# Fitting a Two-Helix Binder to a Bacterial Cell Division Protein

## The target and its site

The target is a bacterial cell division protein; the chain modelled here may be one domain of it.

Target sequence: MVIPQPQQREATDRPLLPAEHNALKQLVTKLAAATGEPSKQIWQSMLELSGVKDGELIPAKLFNHLVTWLQARQTLSQQNTPTLESLQMALKQPLDASELAALSAYIQQKYGLSAQSSLSSAQAEDILNQLYQRRVKGIDPRDMQPLLNPFPPMMDHVAKYGNASRAVDTVSRDYPDAGLAGSLAPTK

The site combines several helices and loops. One region, running from Lys25 to Trp43, mixes lysines with small residues and a tryptophan. A second, from Leu147 to Tyr161, offers leucine, proline, histidine and tyrosine. Between them lie Leu16, Pro18, His21 and Leu57.

The binder is a 64-residue minibinder with two helices.

Starting binder sequence: SARSKEAAELLEWIRDDQEKYEEILREYEEKKANGEDAEKQKQELDYYYEVIRDLIQEYKELIA

A model of the two together, with the target as the first chain:
Amino acid sequence: MVIPQPQQREATDRPLLPAEHNALKQLVTKLAAATGEPSKQIWQSMLELSGVKDGELIPAKLFNHLVTWLQARQTLSQQNTPTLESLQMALKQPLDASELAALSAYIQQKYGLSAQSSLSSAQAEDILNQLYQRRVKGIDPRDMQPLLNPFPPMMDHVAKYGNASRAVDTVSRDYPDAGLAGSLAPTK
Amino acid sequence: SARSKEAAELLEWIRDDQEKYEEILREYEEKKANGEDAEKQKQELDYYYEVIRDLIQEYKELIA
């Protein structure tokens, strides 16, 4: 009888590193400032668009696509009358012929507009979302390695430095003028 | 000012991550009290601890 070999593992994604996670927060903050949309709404929209459940980690394969999506949204937000052409100019990788045809058909079917029509900001955002989903459709957020990295044990951190709740209290104590007092004041 | 707004936004992110951390900590403590495996929660606590620590450092550098 032959002992079964372990199945050879396919290439899998990893979660974002903490630094990559925080880089997305910086880009979300920048977009929020440009559009007036709350950062939390942009973040939630980003997760929903990616099929990432609230509380789950973001796969690293999405990182560059999400950076592009956030930066393109910011660029388009500065335009009064975006078009498919202006969307293409906002992208580092311009639309290929298949993408252009698909988005043109989508605009006609959903909005009754030609491919050269001016779009509202909401319509331009919708078109960008369709492009994003088309470009990432081969990336399954559930096909990701769990967090098995050897971060220091949390119990050692709690014993030595306190928990993360103290981190916010420390910042509030040391930097009271940063608008923190209103955000962190006790609520009744 | 733009710097004051940026600092306030960083503190909001830190507060939100602290709330997430505390939720996971409650799950961790409940599982440990029940004798259940809490390795997933432990790894997530370590992850969000690093996220929060690095955000606090960024905030400090911003207002230095």

In the starting model, helix 1 faced the lysine-rich region and helix 2 covered much of the rest. Each mutant below was built on the working design, meaning the best design so far. Structures and outcomes alike were computed from models and interface scores; nothing was measured in the laboratory.

## Along the binder's second helix

The first mutant carried two mutations: alanine in place of Gln43 and threonine in place of Ile56. In the starting binder, Gln43 lay against the target's Leu147, and Ile56 rested on the target's Ala167 and Val171. As for this pair, the binder was predicted to end up binding better, and it became the working design. Ala43 kept its contact with Leu147, while Thr56 kept Ala167 but lost Val171. The binder also shifted, bringing its Tyr21 against the target's Tyr161. The small, apolar alanine may suit Leu147 better than a polar amide did, but the two mutations were not separated.

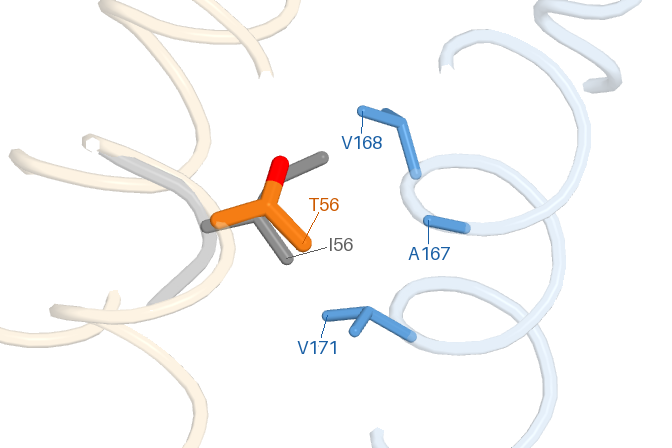
Threonine in place of binder Ile56, near target residues Ala167, Val168 and Val171; the old side chain is gray, the new one orange and the target's residues blue. The close-ups each come from a single predicted structure, whose polar contacts are dashed; the text goes by what most predictions agree on, which may be fewer bonds.

The next mutant had threonine in place of Ile52, a residue making only marginal contact with the target's Ala164 and Val168. A note on this mutation: it was predicted to weaken affinity for the target severely, and the working design stayed as it was. Thr52 made no steady contact with the target, and the pose moved. So little contact was lost that it cannot explain the size of the drop; perhaps the apolar side chain mattered more within the binder itself.

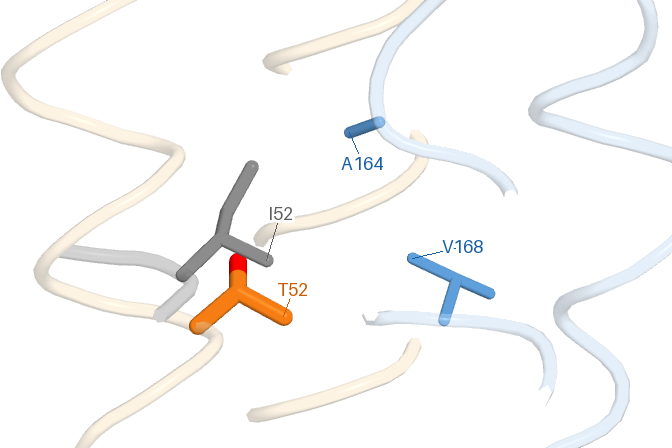
Threonine in place of binder Ile52, with target residues Ala164 and Val168.

## The first helix and the target's later residues

Next came isoleucine in place of Arg15, whose side chain hydrogen-bonded to the target's Ser172. With isoleucine acquired, the complex was predicted to be less stable, so the mutation was not kept. Ile15 found no steady partner on the target. Although the binder's Leu25 and Tyr49 gained apolar contacts as the pose shifted, the likely cost was the hydrogen bond, which an isoleucine side chain cannot make.

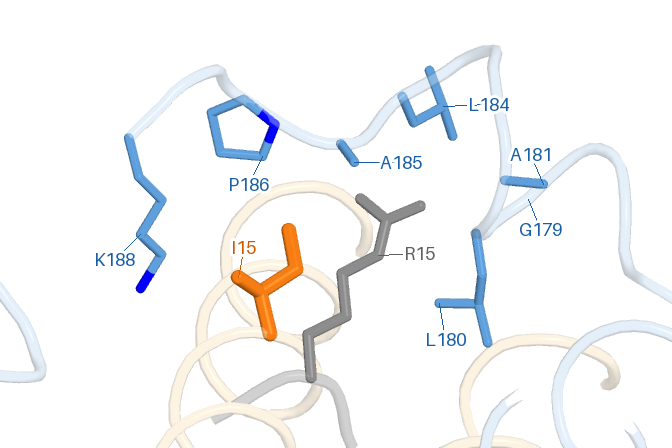
Isoleucine in place of binder Arg15, with target residues Gly179, Leu180, Ala181, Leu184, Ala185, Pro186 and Lys188.

A gentler change followed at the neighbouring contact: isoleucine in place of Leu11, which sat against the target's Gly179. As for this mutation, the binder was predicted to end up binding about as well as before, and the working design was retained. Ile11 only grazed the target's Val171. The two side chains are equally apolar and similar in size, which may be why so little changed.

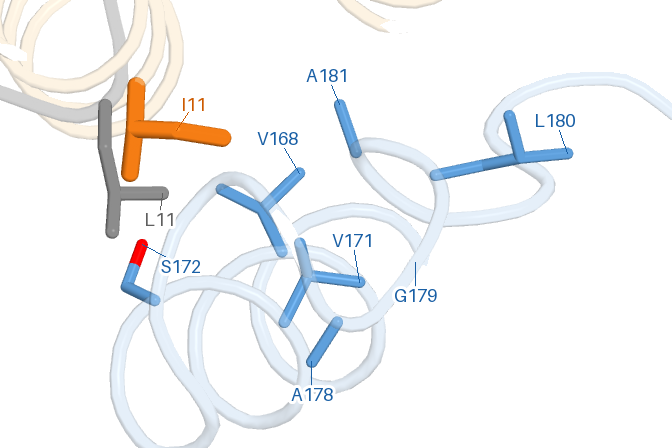
Isoleucine in place of binder Leu11, with target residues Val168, Val171, Ser172, Ala178, Gly179, Leu180 and Ala181.

## The patch from Asn149 to Tyr161

This mutant combined serine in place of Asp46, asparagine in place of Tyr49 and asparagine in place of Ile52. Asp46 was well connected: it formed a salt bridge with the target's Lys160, hydrogen-bonded to His157 and Tyr161, and touched Met154. Tyr49 lay on Lys160 and Ala164, while Ile52 made only slight contact. A note on the trio: it was predicted to weaken affinity for the target, and the working design was left unchanged. Ser46 kept Met154 and hydrogen-bonded to Asn149, but neither asparagine held a steady contact. Losing the negative charge opposite Lys160 is a plausible cause, though the model cannot divide the blame among the three.

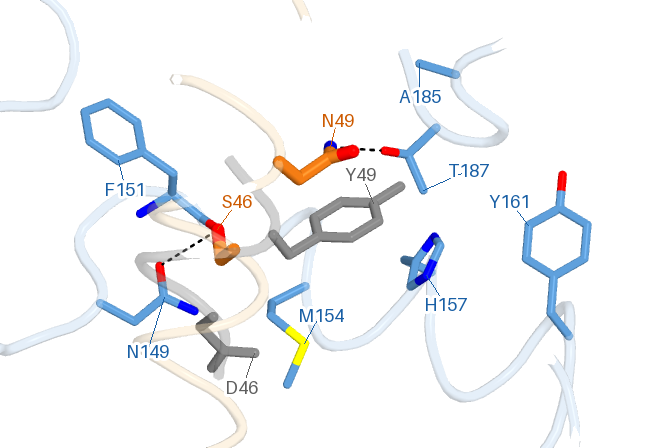
Serine in place of binder Asp46 and asparagine in place of binder Tyr49, with target residues Asn149, Phe151, Met154, His157, Tyr161, Ala185 and Thr187.

## Around Lys40 and Trp43

Back on helix 1, aspartate replaced Glu12, which had formed a salt bridge with the target's Lys40. With aspartate acquired, the complex was predicted to be about as stable as before, and the mutation was not carried forward. Asp12, with the same charge on a shorter side chain, barely reached Lys40. This suggests that the salt bridge contributed little overall.

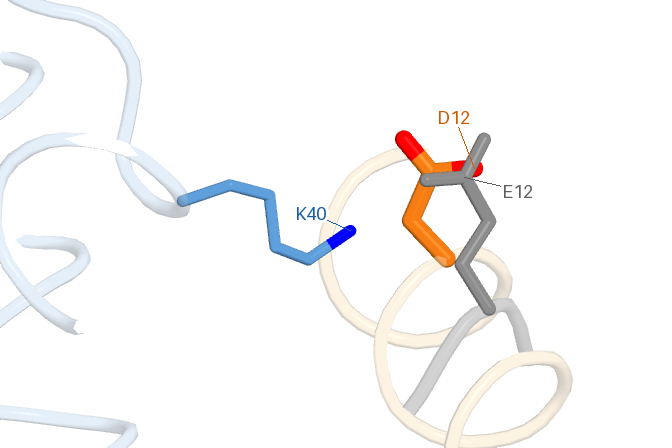
Aspartate in place of binder Glu12, with target residue Lys40.

One turn away, phenylalanine went in place of Trp13. The tryptophan had rested on the target's Lys25, Val28, Ser39, Lys40 and Trp43, and hydrogen-bonded to Thr29. As for this mutation, the binder was predicted to end up binding better, and phenylalanine joined the working design. Phe13 gave up the hydrogen bond and the contact with Lys40, but held the other four residues and packed against Thr29. Nearby, the binder's Lys5 and Glu9 gained contacts with Ala33 and Ala32. A smaller, wholly apolar ring probably fitted this cluster more easily.

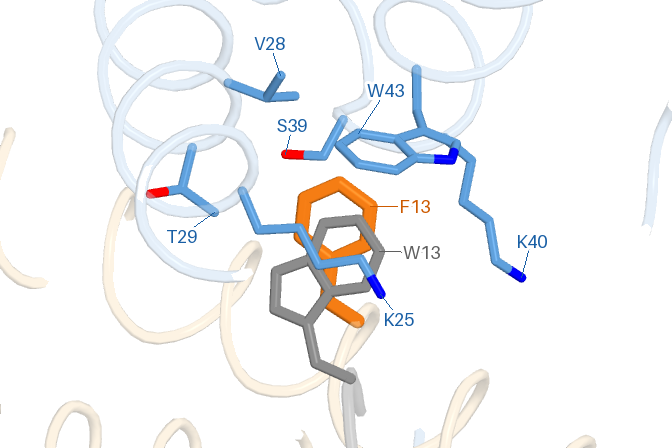
Phenylalanine in place of binder Trp13, with target residues Lys25, Val28, Thr29, Ser39, Lys40 and Trp43.

Leucine then took the place of Glu9, which touched the target's Thr29, Ala32 and Ser39 and hydrogen-bonded to both the side chain and the backbone of Ser39. A note on this mutation: it was predicted to leave affinity for the target much as it was, and Glu9 stayed. Leu9 lost the hydrogen bonds but lay on Thr29, Ala32 and Ala33. Apolar contact with the alanines may have offset the lost polar ones.

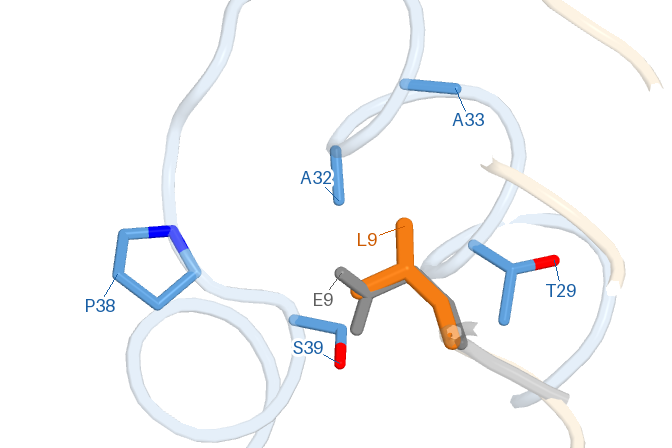
Leucine in place of binder Glu9, with target residues Thr29, Ala32, Ala33, Pro38 and Ser39.

## Both helices together

Three mutations came next: aspartate in place of Glu9, arginine in place of Lys42 and glutamine in place of Asp54. Glu9 had the contacts just described, Lys42 hydrogen-bonded through its backbone to the target's Tyr161, and Asp54 hardly met Asn22. With all three acquired, the complex was predicted to be more stable, and the trio entered the working design. Asp9 kept Thr29 and a hydrogen bond to Ser39. Arg42 lay across Asn149, Pro153 and His157, and the side chain of Gln54 hydrogen-bonded to the backbone of Ala19. The new contacts at 42 and 54 are reasonable explanations, but no single mutation can be credited.

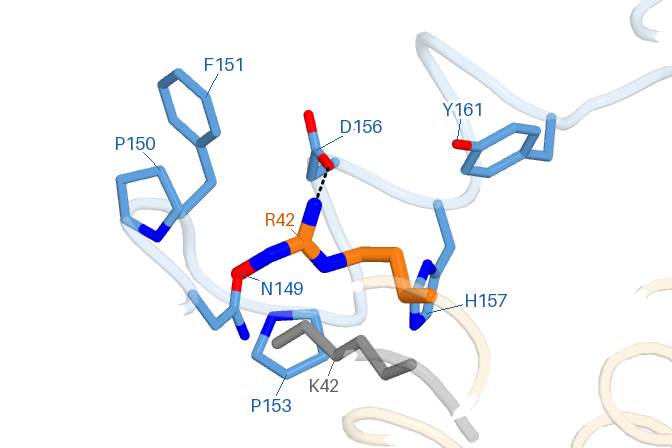
Arginine in place of binder Lys42, with target residues Asn149, Pro150, Phe151, Pro153, Asp156, His157 and Tyr161.

The following mutant put aspartate in place of Glu12, histidine in place of Tyr21 and phenylalanine in place of Tyr28. Glu12 held its salt bridge with the target's Lys40, Tyr21 made slight contact with Tyr161, and Tyr28 lay against His157. As for this trio, the binder was predicted to end up binding about as well as before, and none of it was adopted. Asp12 barely met Lys40, His21 settled on Ala164, and Phe28 had no steady contact. These losses and gains may have balanced, but the contacts do not settle it.

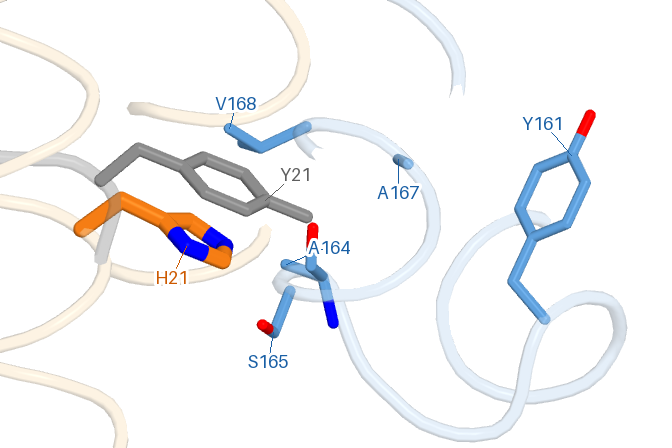
Histidine in place of binder Tyr21, with target residues Tyr161, Ala164, Ser165, Ala167 and Val168.

## From Tyr161 to Leu57

Leucine was now tried in place of Arg42, the residue lying across the target's Asn149, Pro153 and His157. A note on this mutation: it was predicted to leave affinity for the target essentially as it was, and arginine remained. Leu42 moved its contact to Tyr161. An apolar side chain apparently found a workable partner in that aromatic ring, so arginine's charge does not look essential.

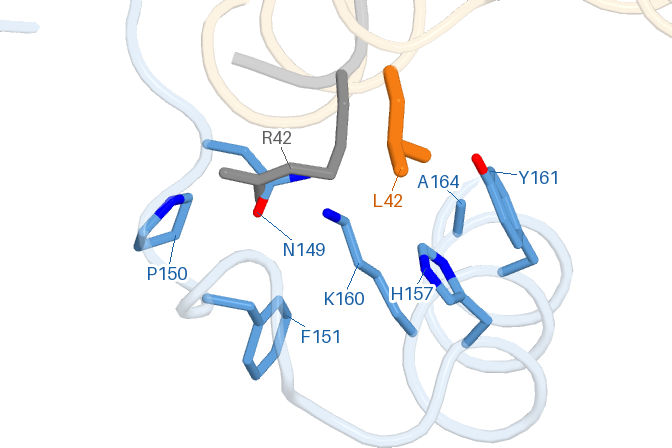
Leucine in place of binder Arg42, with target residues Asn149, Pro150, Phe151, His157, Lys160, Tyr161 and Ala164.

Another trio followed: methionine in place of Leu11, valine in place of Gln18 and isoleucine in place of Tyr47. Leu11 only brushed the target's Ala178, and Gln18 had no steady contact. Tyr47 packed against Pro18, Leu57 and Leu147, and its side chain hydrogen-bonded to the backbone of Leu16. With these three acquired, the complex was predicted to be far less stable, and the working design was kept. Met11 met Leu180 and Val18 met Val168, while Ile47 kept both leucines but exchanged Pro18 for Pro15. Losing the aromatic ring at 47 is the likeliest cause, though the other two mutations cannot be excluded.

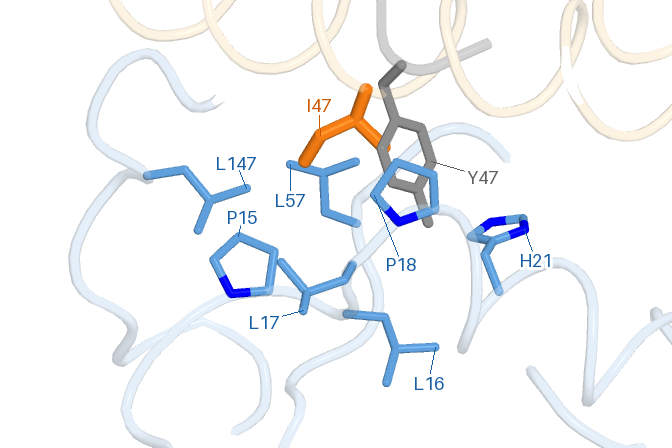
Isoleucine in place of binder Tyr47, with target residues Pro15, Leu16, Leu17, Pro18, His21, Leu57 and Leu147.

Isoleucine next replaced Leu45, which packed against the target's Tyr161. As for this mutation, the binder was predicted to end up binding about as well as before, and Leu45 stayed. Ile45 made no steady contact with the target, so the one with Tyr161 was seemingly worth little.

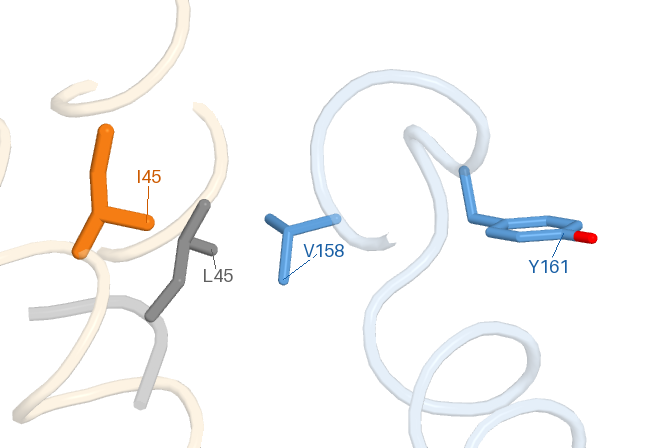
Isoleucine in place of binder Leu45, with target residues Val158 and Tyr161.

The next mutant had asparagine in place of Glu29, phenylalanine in place of Tyr47 and alanine in place of Tyr49. Neither Glu29 nor Tyr49 had a steady contact in the working design; Tyr47 had the partners given above. A note on this trio: it was predicted to leave affinity for the target roughly unchanged, and it was set aside. Phe47 lost the hydrogen bond to Leu16 but held Pro18, Leu57 and Leu147 and added His21. The ring itself may therefore matter more than its hydroxyl.

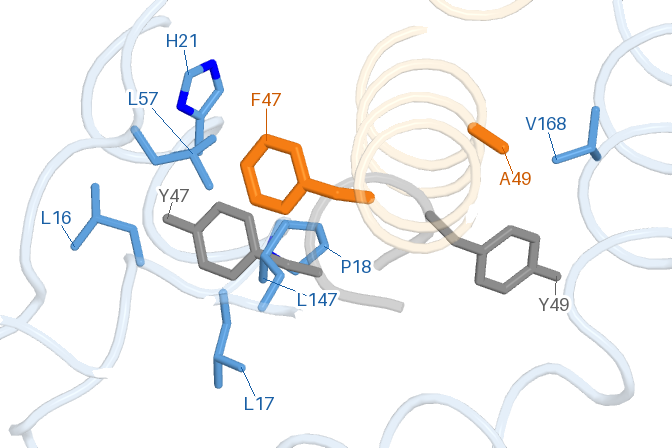
Phenylalanine in place of binder Tyr47 and alanine in place of binder Tyr49, with target residues Leu16, Leu17, Pro18, His21, Leu57, Leu147 and Val168.

## Trp43, Lys40 and Gln26

Attention returned to helix 1, with isoleucine in place of Phe13, glycine in place of Asp17 and tryptophan in place of Tyr28. Phe13 sat among the target's Lys25, Val28, Thr29, Ser39 and Trp43; Asp17 formed a salt bridge with Lys25; and Tyr28 lay on His157. With these acquired, the complex was predicted to be far less stable, and all three were dropped. The model could not place this mutant reliably, so its new contacts cannot be read. Losing the ring at 13 and the charge at 17 are both plausible causes, as is the bulkier residue at 28.

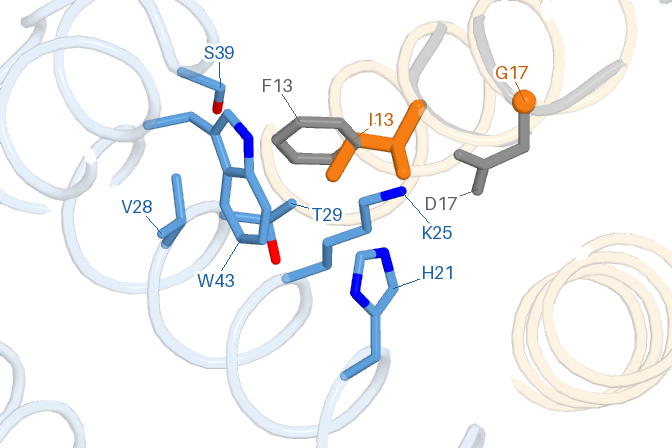
Isoleucine in place of binder Phe13 and glycine in place of binder Asp17, laid onto the earlier design's pose, with target residues His21, Lys25, Val28, Thr29, Ser39 and Trp43.

Two glutamates were then exchanged: methionine in place of Glu12, which had its salt bridge with the target's Lys40, and isoleucine in place of Glu39, which scarcely met Asn149. As for this pair, the binder was predicted to end up binding about as well as before, and neither change was kept. Met12 still packed on Lys40, and Ile39 touched nothing steadily. Contact with the lysine's carbon chain may have made up for the lost charge pair.

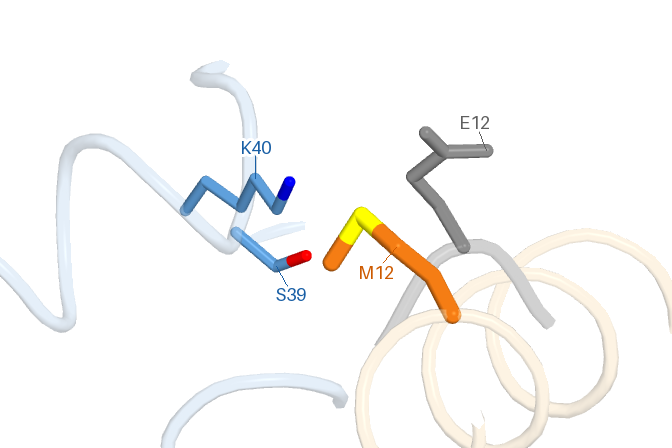
Methionine in place of binder Glu12, with target residues Ser39 and Lys40.

Finally, threonine stood in for Glu58, whose side chain hydrogen-bonded to the target's Gln26. A note on this mutation: it was predicted to leave affinity for the target as it was, and Glu58 remained. Thr58 still packed on Gln26, which may be why the lost hydrogen bond cost so little.

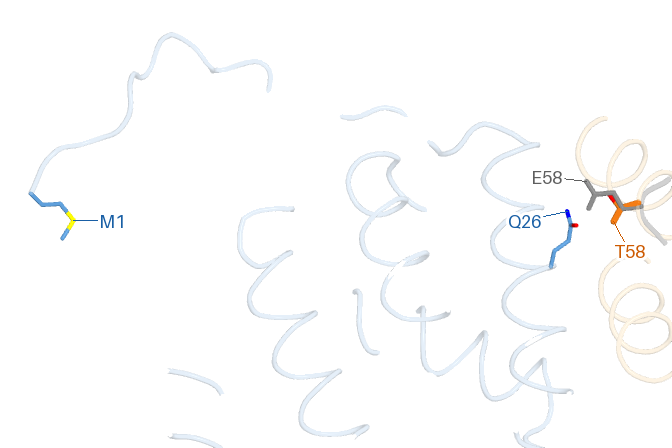
Threonine in place of binder Glu58, with target residues Met1 and Gln26.

## The final design

The best design overall was the one with Asp9, Phe13, Arg42, Ala43, Gln54 and Thr56 in place of the starting residues. It was predicted to bind far better than the starting binder, in a confidently modelled pose.

Final binder sequence: SARSKEAADLLEFIRDDQEKYEEILREYEEKKANGEDAEKQRAELDYYYEVIRQLTQEYKELIA

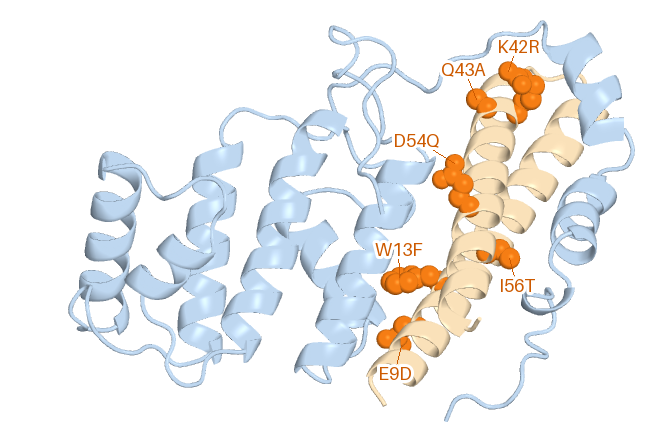
The whole final complex, with the target in pale blue, the binder in pale orange, and the side chains that differ from the start as orange spheres.

## What this target wants from a binder

The predictions favor an aromatic residue at position 13, set among the target's Lys25, Val28, Thr29, Ser39 and Trp43. Phenylalanine was preferred to tryptophan, and isoleucine appeared only in a mutant that fared very badly. Position 47, facing Pro18, Leu57 and Leu147, also seems to want a ring: phenylalanine was tolerated in a combination, whereas isoleucine came with a large loss in another.

Negative charge suits the lysines, but not equally everywhere. Asp46 opposite Lys160 and Asp17 opposite Lys25 look worth keeping, although each was tested only alongside other changes. Glu12 opposite Lys40 seems replaceable, since aspartate and methionine both left the prediction about the same. Arg15 is better supported, because isoleucine alone was predicted to weaken binding.

Small or adaptable residues appear to serve elsewhere. Alanine at 43 sits well against Leu147, and glutamine at 54 can reach the backbone of Ala19, though both arrived in combinations. Position 9 accepted glutamate or leucine equally and carried aspartate in the best design; position 42 accepted arginine or leucine. Positions 11, 45 and 58 tolerated the single replacements tried.

The clearest thing to avoid is a polar residue at position 52. It hardly touches the target, yet threonine there alone was predicted to be very costly, and asparagine appeared in a weakened trio. A residue can matter without making much contact, so the binder's own packing deserves as much care as its interface.